# Nanobody design against a Schitoviridae terminase small subunit

The target is the terminase small subunit from Schitoviridae, possibly a single domain of it.

Target sequence: MSEKNIFEQATRAAARFPSPVGDLSTEQLWSLPLTSLKGADLNGIAVSVNRELKAQGEESFVDTKPNAKSALLALKLDVLKHIIAVKQAENAEKLDAQRRAAEIAKIEEILVSKQTDALASSSVEDLEKRLAELRK

Starting nanobody, numbered sequentially along the chain: DVQLQASGGGSVQAGGSLRLSCVASQNLSDFFNLGWYRQVPGSQRERVALIARDRIVYAGSVEGRFTISRDNAKNSIYLQMNNLKPEDSAVYYCRAQDFGEYWGQGTQVTVSS

Modelled complex:
């Protein structure tokens, strides 16, 4: 059970994340998109780290203690998972705000239409009375 | 292959409560995100609640009434739904995401007025 800050651990370990645009620091990961057609993205880096971590486990046929490479890969993956999770939550919040704004705009449009209809539904008699009062 | 089994749906009167459960076939810590979605026939699936590590996000329509939680020892996530309204009627799906996206089979919630 660990309550330690994984970003402190990554900083102390000088963790670096190989990518198509060079070796990135933990701080630089935050500027990456979740996915990209032509550049570095968090998904691709996470897939690569996860694949490497799995390969470490598969190379041992004997009971082994965790090694420094495997421990570092696990830390890097946990950092990536955290950043991905936070960015996905931020995207979810953004999408909710957009849907809310669109619904508000639709309701406002309906309200304007109903106010116009209410005015247009005044009887001829009512409108004539109003004109008579205004002409006085 | 990740399997998610949703349960706990049913029929309830408006103002009532239900608790949904979803059991995953592997450790919840393996996933980036865990959540509950709902769908009314003919509509898109709507996110209801999301757990992203230590951050929880609710749809505005359910905030204050619904609570998402998790139990890592049981590989389970839950949705406590209080003060249910007829508009909450839908099929509820649990979702887990890592490098892929995985859905439960859905559980029907019906709220009568």
């Amino acid at each position: 059970m660990s309550e330690k800050n994984i970003f402190e651990q990554a900083t102390r370990a000088a963790a670096r994340f190989p990518s198509p645009v060079g070796d990135l620091s933990t701080e630089q990961l935050w500027s990456l998109p979740l996915t990209s057609l032509k550049g570095a993205d968090l998904n691709g880096i996470a897939v690569s780290v996860n694949r490497e971590l799995k390969a470490q486990g598969e190379e041992s046929f004997v009971d082994t203690k965790p090694n420094a490479k495997s421990a570092l890969l696990a830390l890097k993956l946990d950092v990536l998972k955290h950043i991905i999770a936070v960015k996905q939550a931020e995207n979810a919040e953004k999408l909710d705000a957009q849907r809310r704004a669109a619904e508000i705009a639709k309701i406002e449009e309906i309200l304007v239409s109903k106010q116009t209809d209410a005015l247009a539904s005044s009887s001829v008699e009512d409108l004539e009375k109003r004109l008579a009062e205004l002409r006085k | 292959d990740v399997q998610l089994q949703a349960s706990g749906g049913g029929s309830v009167q408006a103002g009532g409560s239900l608790r949904l459960s979803c059991v995953a076939s592997q450790n919840l810590s393996d996933f980036f995100n865990l959540g509950w979605y709902r769908q009314v026939p003919g509509s898109q699936r709507e996110r209801v609640a999301l757990i992203a590590r230590d951050r929880i996000v609710y749809a505005g329509s359910v905030e204050g009434r619904f609570t998402i939680s998790r139990d890592n020892a049981k590989n389970s996530i839950y949705l406590q739904m209080n003060n249910l309204k007829p508009e909450d009627s839908a099929v509820y799906y649990c979702r887990a995401q890592d490098f892929g996206e995985y859905w439960g089979q859905g559980t029907q919630v019906t709220v009568s007025s």

All structures and outcomes here are computed rather than measured, and come from evaluating predicted complexes at the binding interface.

## CDR1 and the CDR3 loop

The first candidate, Asn33→Ile in the binder's CDR1, is predicted to be neutral. Asn33 hydrogen-bonds to target Gln88 and rests against it. Isoleucine cannot make that bond, but it keeps the packing and extends it to target Ala85, so the added nonpolar contact may offset the lost polar one. The starting design remains the current lead.

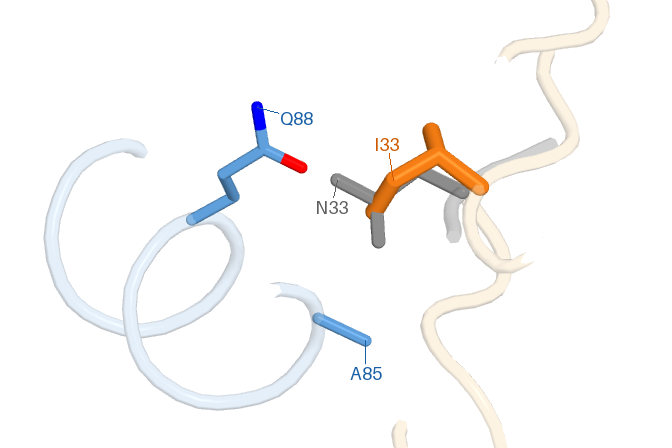
Asn33→Ile beside target Ala85 and Gln88, with the old side chain in gray, the new one in orange and the target's residues in blue. Only one of the repeated predictions is pictured each time, with dashes for its possible hydrogen bonds; the discussion ignores those that don't recur across predictions.

Phe99→Asn, in CDR3, is predicted to bind far worse. The phenylalanine ring lies against target Ala46, Val47 and Asn50, a largely nonpolar patch that suits a broad hydrophobic side chain. With the smaller, polar asparagine, the nanobody has no reliable modelled placement, so there are no new contacts to compare. The ring is plausibly an anchor for the whole complex, and it stays.

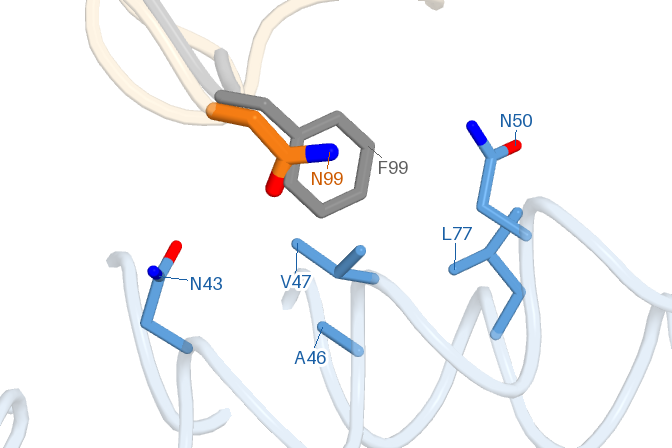
Phe99→Asn, laid onto the earlier design's pose, with target Asn43, Ala46, Val47, Asn50 and Leu77.

Predicted binding is stronger with Phe32→Ile. Phenylalanine at this CDR1 position packs against target Lys81 and Ile84, and isoleucine meets both while also reaching Ala85. A compact aliphatic group may fit this stretch of helix more closely than a flat ring does. The gain comes even though binder Asn33 loses its packing on target Gln88 and binder Arg55 loses its salt bridge to target Glu93. This candidate becomes the current lead.

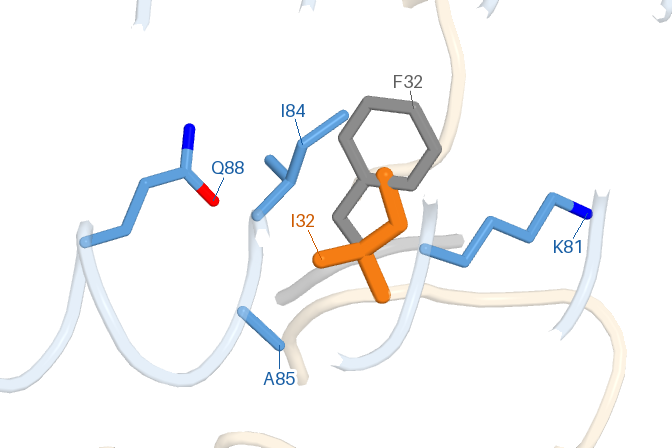
Phe32→Ile with target Lys81, Ile84, Ala85 and Gln88.

Next door, Asn33→Thr brings a predicted gain. Asparagine still hydrogen-bonds to target Gln88 in the Ile32 design, whereas threonine only grazes that residue, so the contacts do not explain the improvement. One possibility is that a small side chain branched at the beta carbon helps shape the loop without crowding the target. Thr33 joins Ile32 in the current lead.

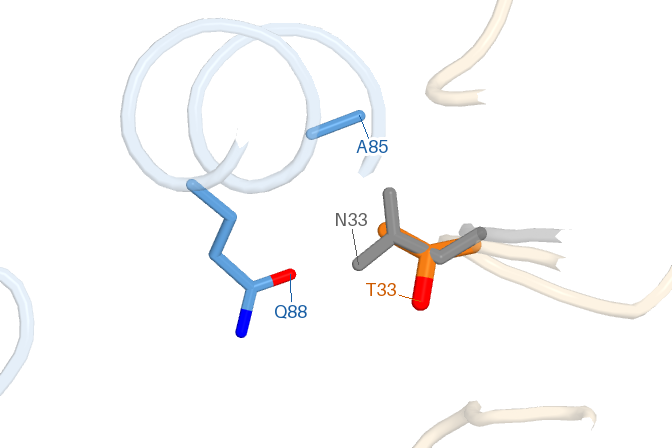
Asn33→Thr with target Ala85 and Gln88.

Trimming the same position with Thr33→Ser is predicted to destabilize the complex. Both residues make only marginal contact with target Gln88, and the serine candidate even adds packing between binder Phe99 and target Lys81. Serine keeps the hydroxyl but lacks the methyl group, which suggests that threonine's shape matters. Branching alone is not a full explanation, since the larger isoleucine only matched asparagine in the starting design. Thr33 is kept.

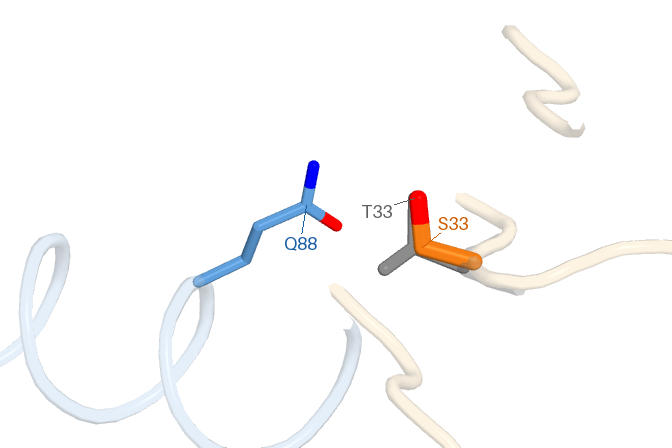
Thr33→Ser beside target Gln88.

Asp30→Val leaves predicted binding essentially unchanged. This CDR1 residue hydrogen-bonds to target Lys81 through its backbone, and valine does the same. A main-chain bond can survive a complete change of side-chain chemistry, which probably explains why removing a negative charge near a lysine costs so little. With nothing gained, the current lead keeps Asp30.

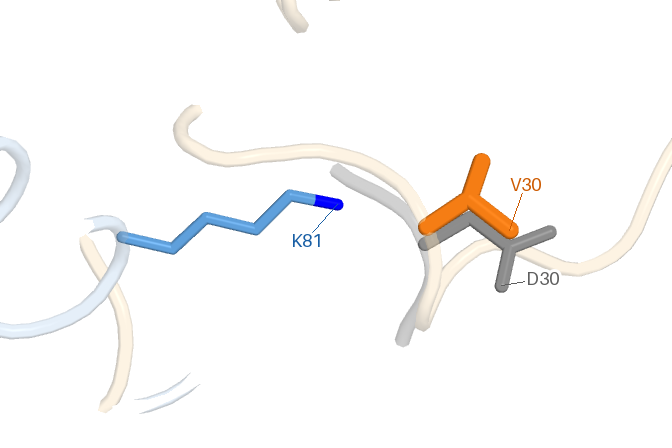
Asp30→Val beside target Lys81.

The candidate with Ile32→Ser is predicted to bind worse. Isoleucine sits firmly against target Lys81, Ile84 and Ala85, while serine loses Ile84 and merely brushes Lys81, Ala85 and Gln88. The hydrocarbon stem of a lysine forms a greasy surface together with neighboring isoleucine and alanine, and a short polar residue seems unable to cover it. Ile32 stays.

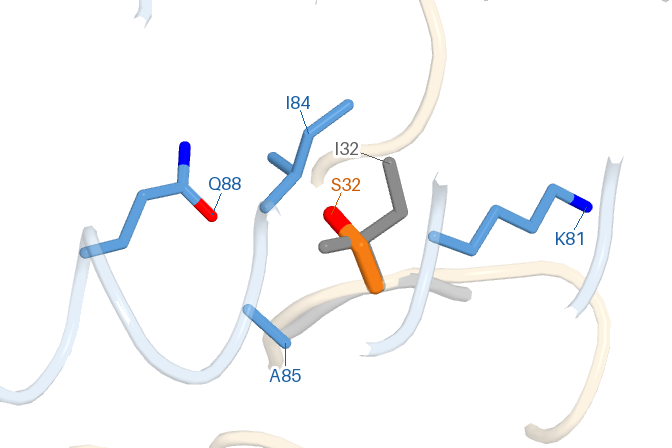
Ile32→Ser with target Lys81, Ile84, Ala85 and Gln88.

## CDR2 along the target helix

In CDR2, Leu50→Phe is predicted to be neutral. Leucine lies just within reach of target Gln88, Ala89 and Ala92, and the larger ring makes real packing contact with the two alanines. Their small side chains apparently leave room for it, but the closer contact brings no clear predicted benefit. The current lead retains Leu50.

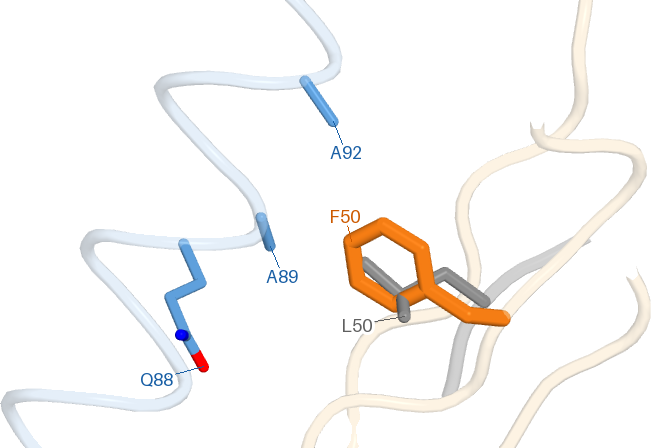
Leu50→Phe with target Gln88, Ala89 and Ala92.

Predicted binding is weaker with Arg55→Phe. In the current lead, Arg55 lies across target Ala89 and forms a salt bridge with Glu90. Phenylalanine gives up both and packs against target Val86 instead. Elsewhere, binder Thr33 gains packing on target Gln88, while binder Arg53 loses its packing on target His82. A hydrophobic contact seems a poor trade for a charge pair beside this acidic part of the helix, and the edit is dropped.

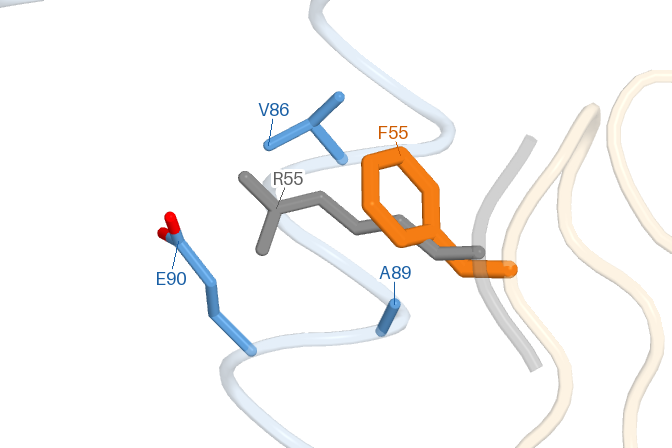
Arg55→Phe with target Val86, Ala89 and Glu90.

Arg53→Val produces a large predicted loss. The arginine does two jobs: its charged tip pairs with target Asp78, and its long side chain packs against Lys81, His82 and Ala85. Valine keeps only the His82 contact, and the backbone hydrogen bond from binder Asp30 to target Lys81 also disappears. Losing both reach and charge probably loosens this end of the interface, so Arg53 remains.

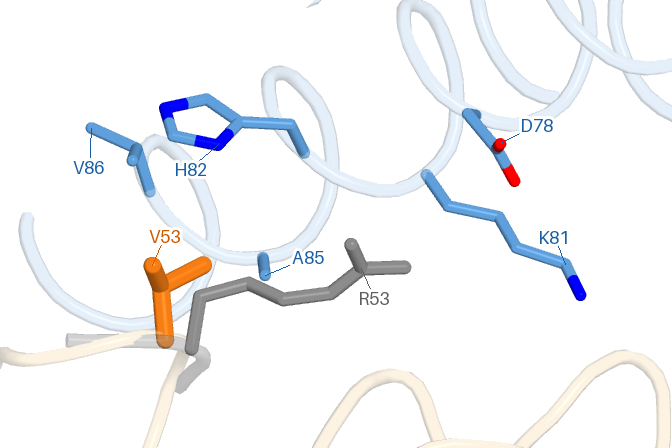
Arg53→Val with target Asp78, Lys81, His82, Ala85 and Val86.

Leu50→Arg is predicted to be strongly deleterious. Leucine only skims target Gln88, Ala89 and Ala92, yet with arginine in its place the prediction no longer settles on a trustworthy binding arrangement. The cause cannot be read from contacts, though a long, charged side chain may be hard to accommodate opposite alanines that offer it no partner. Leu50 is kept.

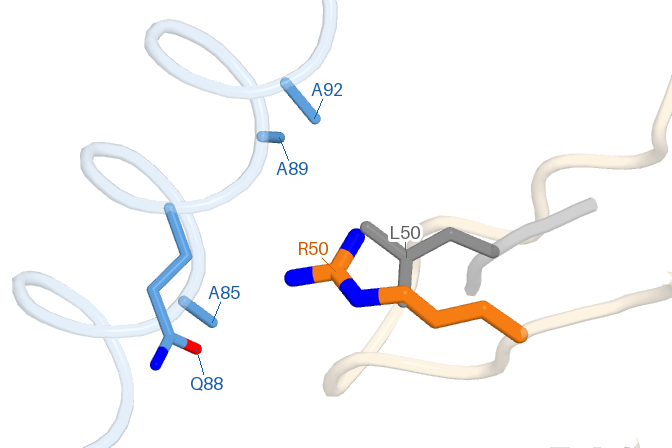
Leu50→Arg with target Ala85, Gln88, Ala89 and Ala92.

## Polar contacts in CDR3 and CDR2

The CDR3 edit Gln97→Glu makes little difference to predicted binding. Glutamine hydrogen-bonds to target Gln88, and glutamate, which has much the same shape and can accept a hydrogen bond from an amide, preserves that link. Target Lys81 also gains a salt bridge with binder Asp98 and packing from binder Phe99. These additions yield no net advantage, and Gln97 stays in the current lead.

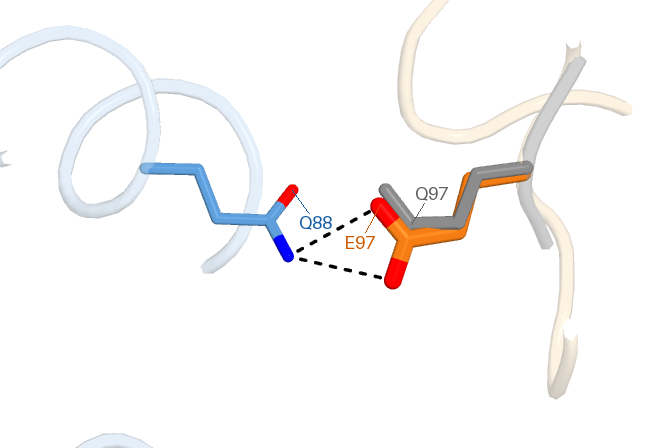
Gln97→Glu beside target Gln88.

Back in CDR2, Arg53→Asn is predicted to bind worse. Asparagine hydrogen-bonds to target His82, but arginine's salt bridge to Asp78 and its packing along Lys81, His82 and Ala85 are gone. Binder Arg55 switches its salt bridge from target Glu90 to Glu93, and binder Thr33 gains packing on target Gln88. The new hydrogen bond may be why the predicted loss is milder than with valine, but neither short residue replaces arginine, which is retained.

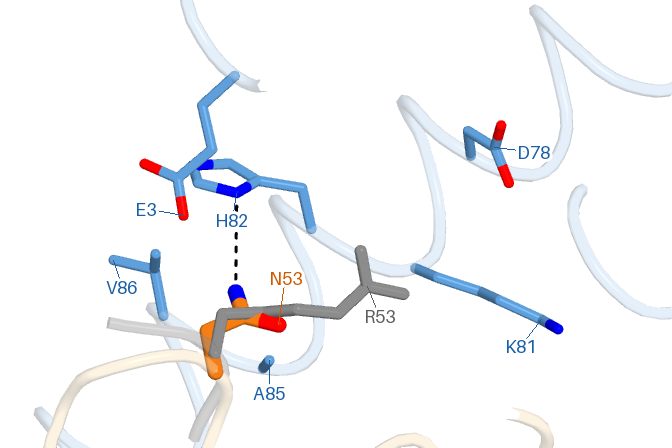
Arg53→Asn with target Glu3, Asp78, Lys81, His82, Ala85 and Val86.

Ala59→Lys is a neutral edit in the predictions. Alanine sits at the fringe of the interface, in faint contact with target Asp96. Lysine could in principle pair with that acid, but it makes the same faint contact and forms no salt bridge. Placing opposite charges near each other does not ensure that they engage, and the current lead keeps Ala59.

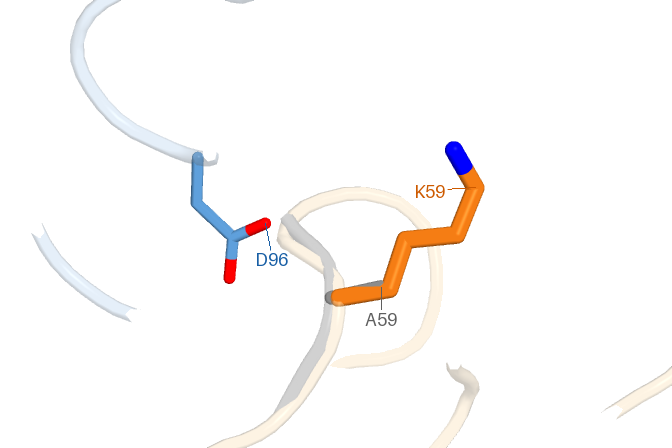
Ala59→Lys beside target Asp96.

## Nonpolar side chains facing the helix

With Ile32→Val, predicted binding is about the same. Valine is shorter by a carbon but still packs against target Lys81, Ile84 and Ala85. Considering that phenylalanine and serine both fare worse than isoleucine, this site appears to prefer a medium-sized, branched aliphatic residue, with some latitude in length. Ile32 is carried forward.

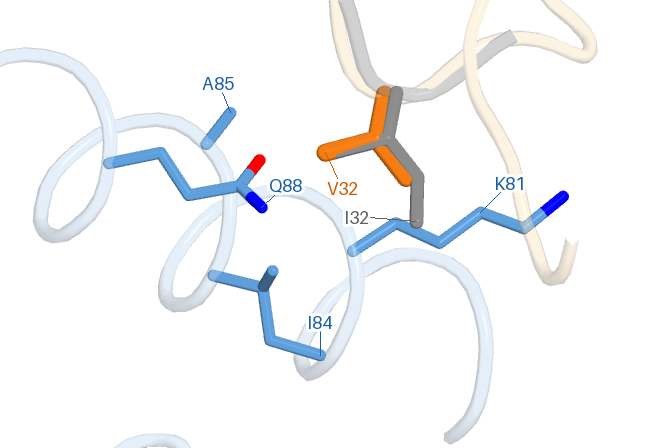
Ile32→Val with target Lys81, Ile84, Ala85 and Gln88.

Leu50→Tyr is predicted to destabilize the complex severely. Tyrosine turns leucine's light contact into packing on target Ala89 and Ala92, just as phenylalanine does, and binder Arg55 gains a salt bridge to target Glu93. Those contacts do not account for the loss. Because tyrosine differs from the tolerated phenylalanine only by a hydroxyl, the extra length or polarity is the likely problem, which would also fit the arginine result. Leu50 stays.

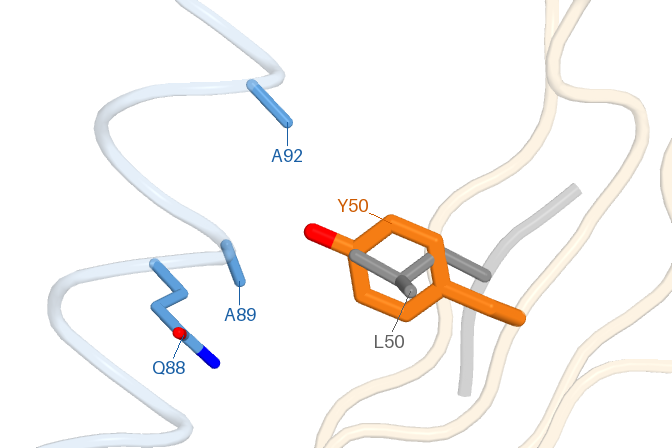
Leu50→Tyr with target Gln88, Ala89 and Ala92.

The predicted effect of Val57→Pro is negligible. Valine packs against target Ala89 and Glu93, and proline keeps Ala89 while exchanging Glu93 for Ala92. Around it, binder Thr33 gains packing on target Ala85 and binder Arg55 gains a salt bridge to target Glu93, while binder Arg53 loses its bridge to target Asp78. These shifts may cancel out, and they suggest that the Asp78 pairing is only part of what Arg53 contributes. The current lead keeps Val57.

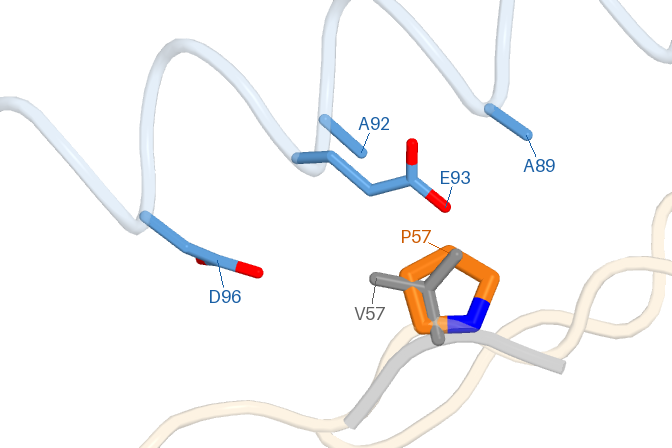
Val57→Pro with target Ala89, Ala92, Glu93 and Asp96.

Ala52→Leu is predicted to bind much worse. The binder's alanine packs directly against target Ala85, and a contact between such short side chains implies that the backbones lie close together. With leucine, no dependable pose emerges. The added bulk probably has nowhere to go and prevents CDR2 from seating on the helix, so Ala52 is kept.

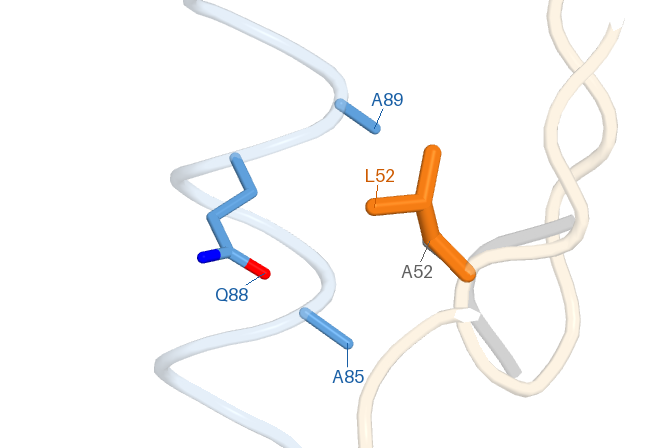
Ala52→Leu with target Ala85, Gln88 and Ala89.

## The resulting interface

The best design overall carries Phe32→Ile/Asn33→Thr. It is predicted to bind far better than the starting nanobody, and its modelled interface is of moderate confidence.

Final sequence: DVQLQASGGGSVQAGGSLRLSCVASQNLSDFITLGWYRQVPGSQRERVALIARDRIVYAGSVEGRFTISRDNAKNSIYLQMNNLKPEDSAVYYCRAQDFGEYWGQGTQVTVSS

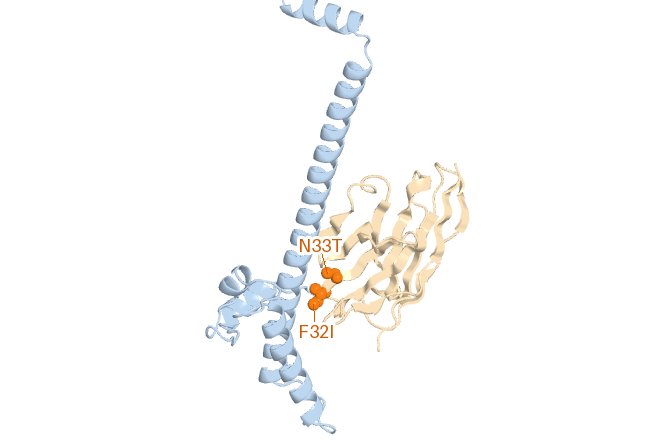
The whole final complex, with the target in pale blue, the binder in pale orange and the side chains that differ from the start as orange spheres.

## What the predictions favor on this target

The target presents a helical surface, mainly from Leu77 to Asp96, with a neighboring patch at Ala46, Val47 and Asn50. The predictions favor covering that patch with a large hydrophobic group: binder Phe99 does so, and also reaches target Leu77 in the final design. Against target Lys81, Ile84 and Ala85, they favor isoleucine or valine at binder position 32. Threonine is the preferred residue tried at position 33, despite making little direct contact.

Where the target shows alanines, the predictions favor nonpolar partners of limited size. That means alanine at binder position 52 opposite target Ala85, leucine or phenylalanine at 50 near target Ala89 and Ala92, and valine or proline at 57.

Along the acidic edge, they favor long, positively charged side chains, with binder Arg53 reaching target Asp78 and binder Arg55 reaching target Glu90. The framework's Arg47 pairs with target Asp96 and packs on Ala92, though no candidate tests its importance. Either glutamine or glutamate at binder position 97 supplies the hydrogen bond to target Gln88, and positions 30 and 59 tolerate the edits tried without a predicted gain.

The predictions argue against small polar residues at binder positions 32 and 99, serine at 33, added bulk at 52, arginine or tyrosine at 50, and trading the arginines at 53 and 55 for uncharged residues.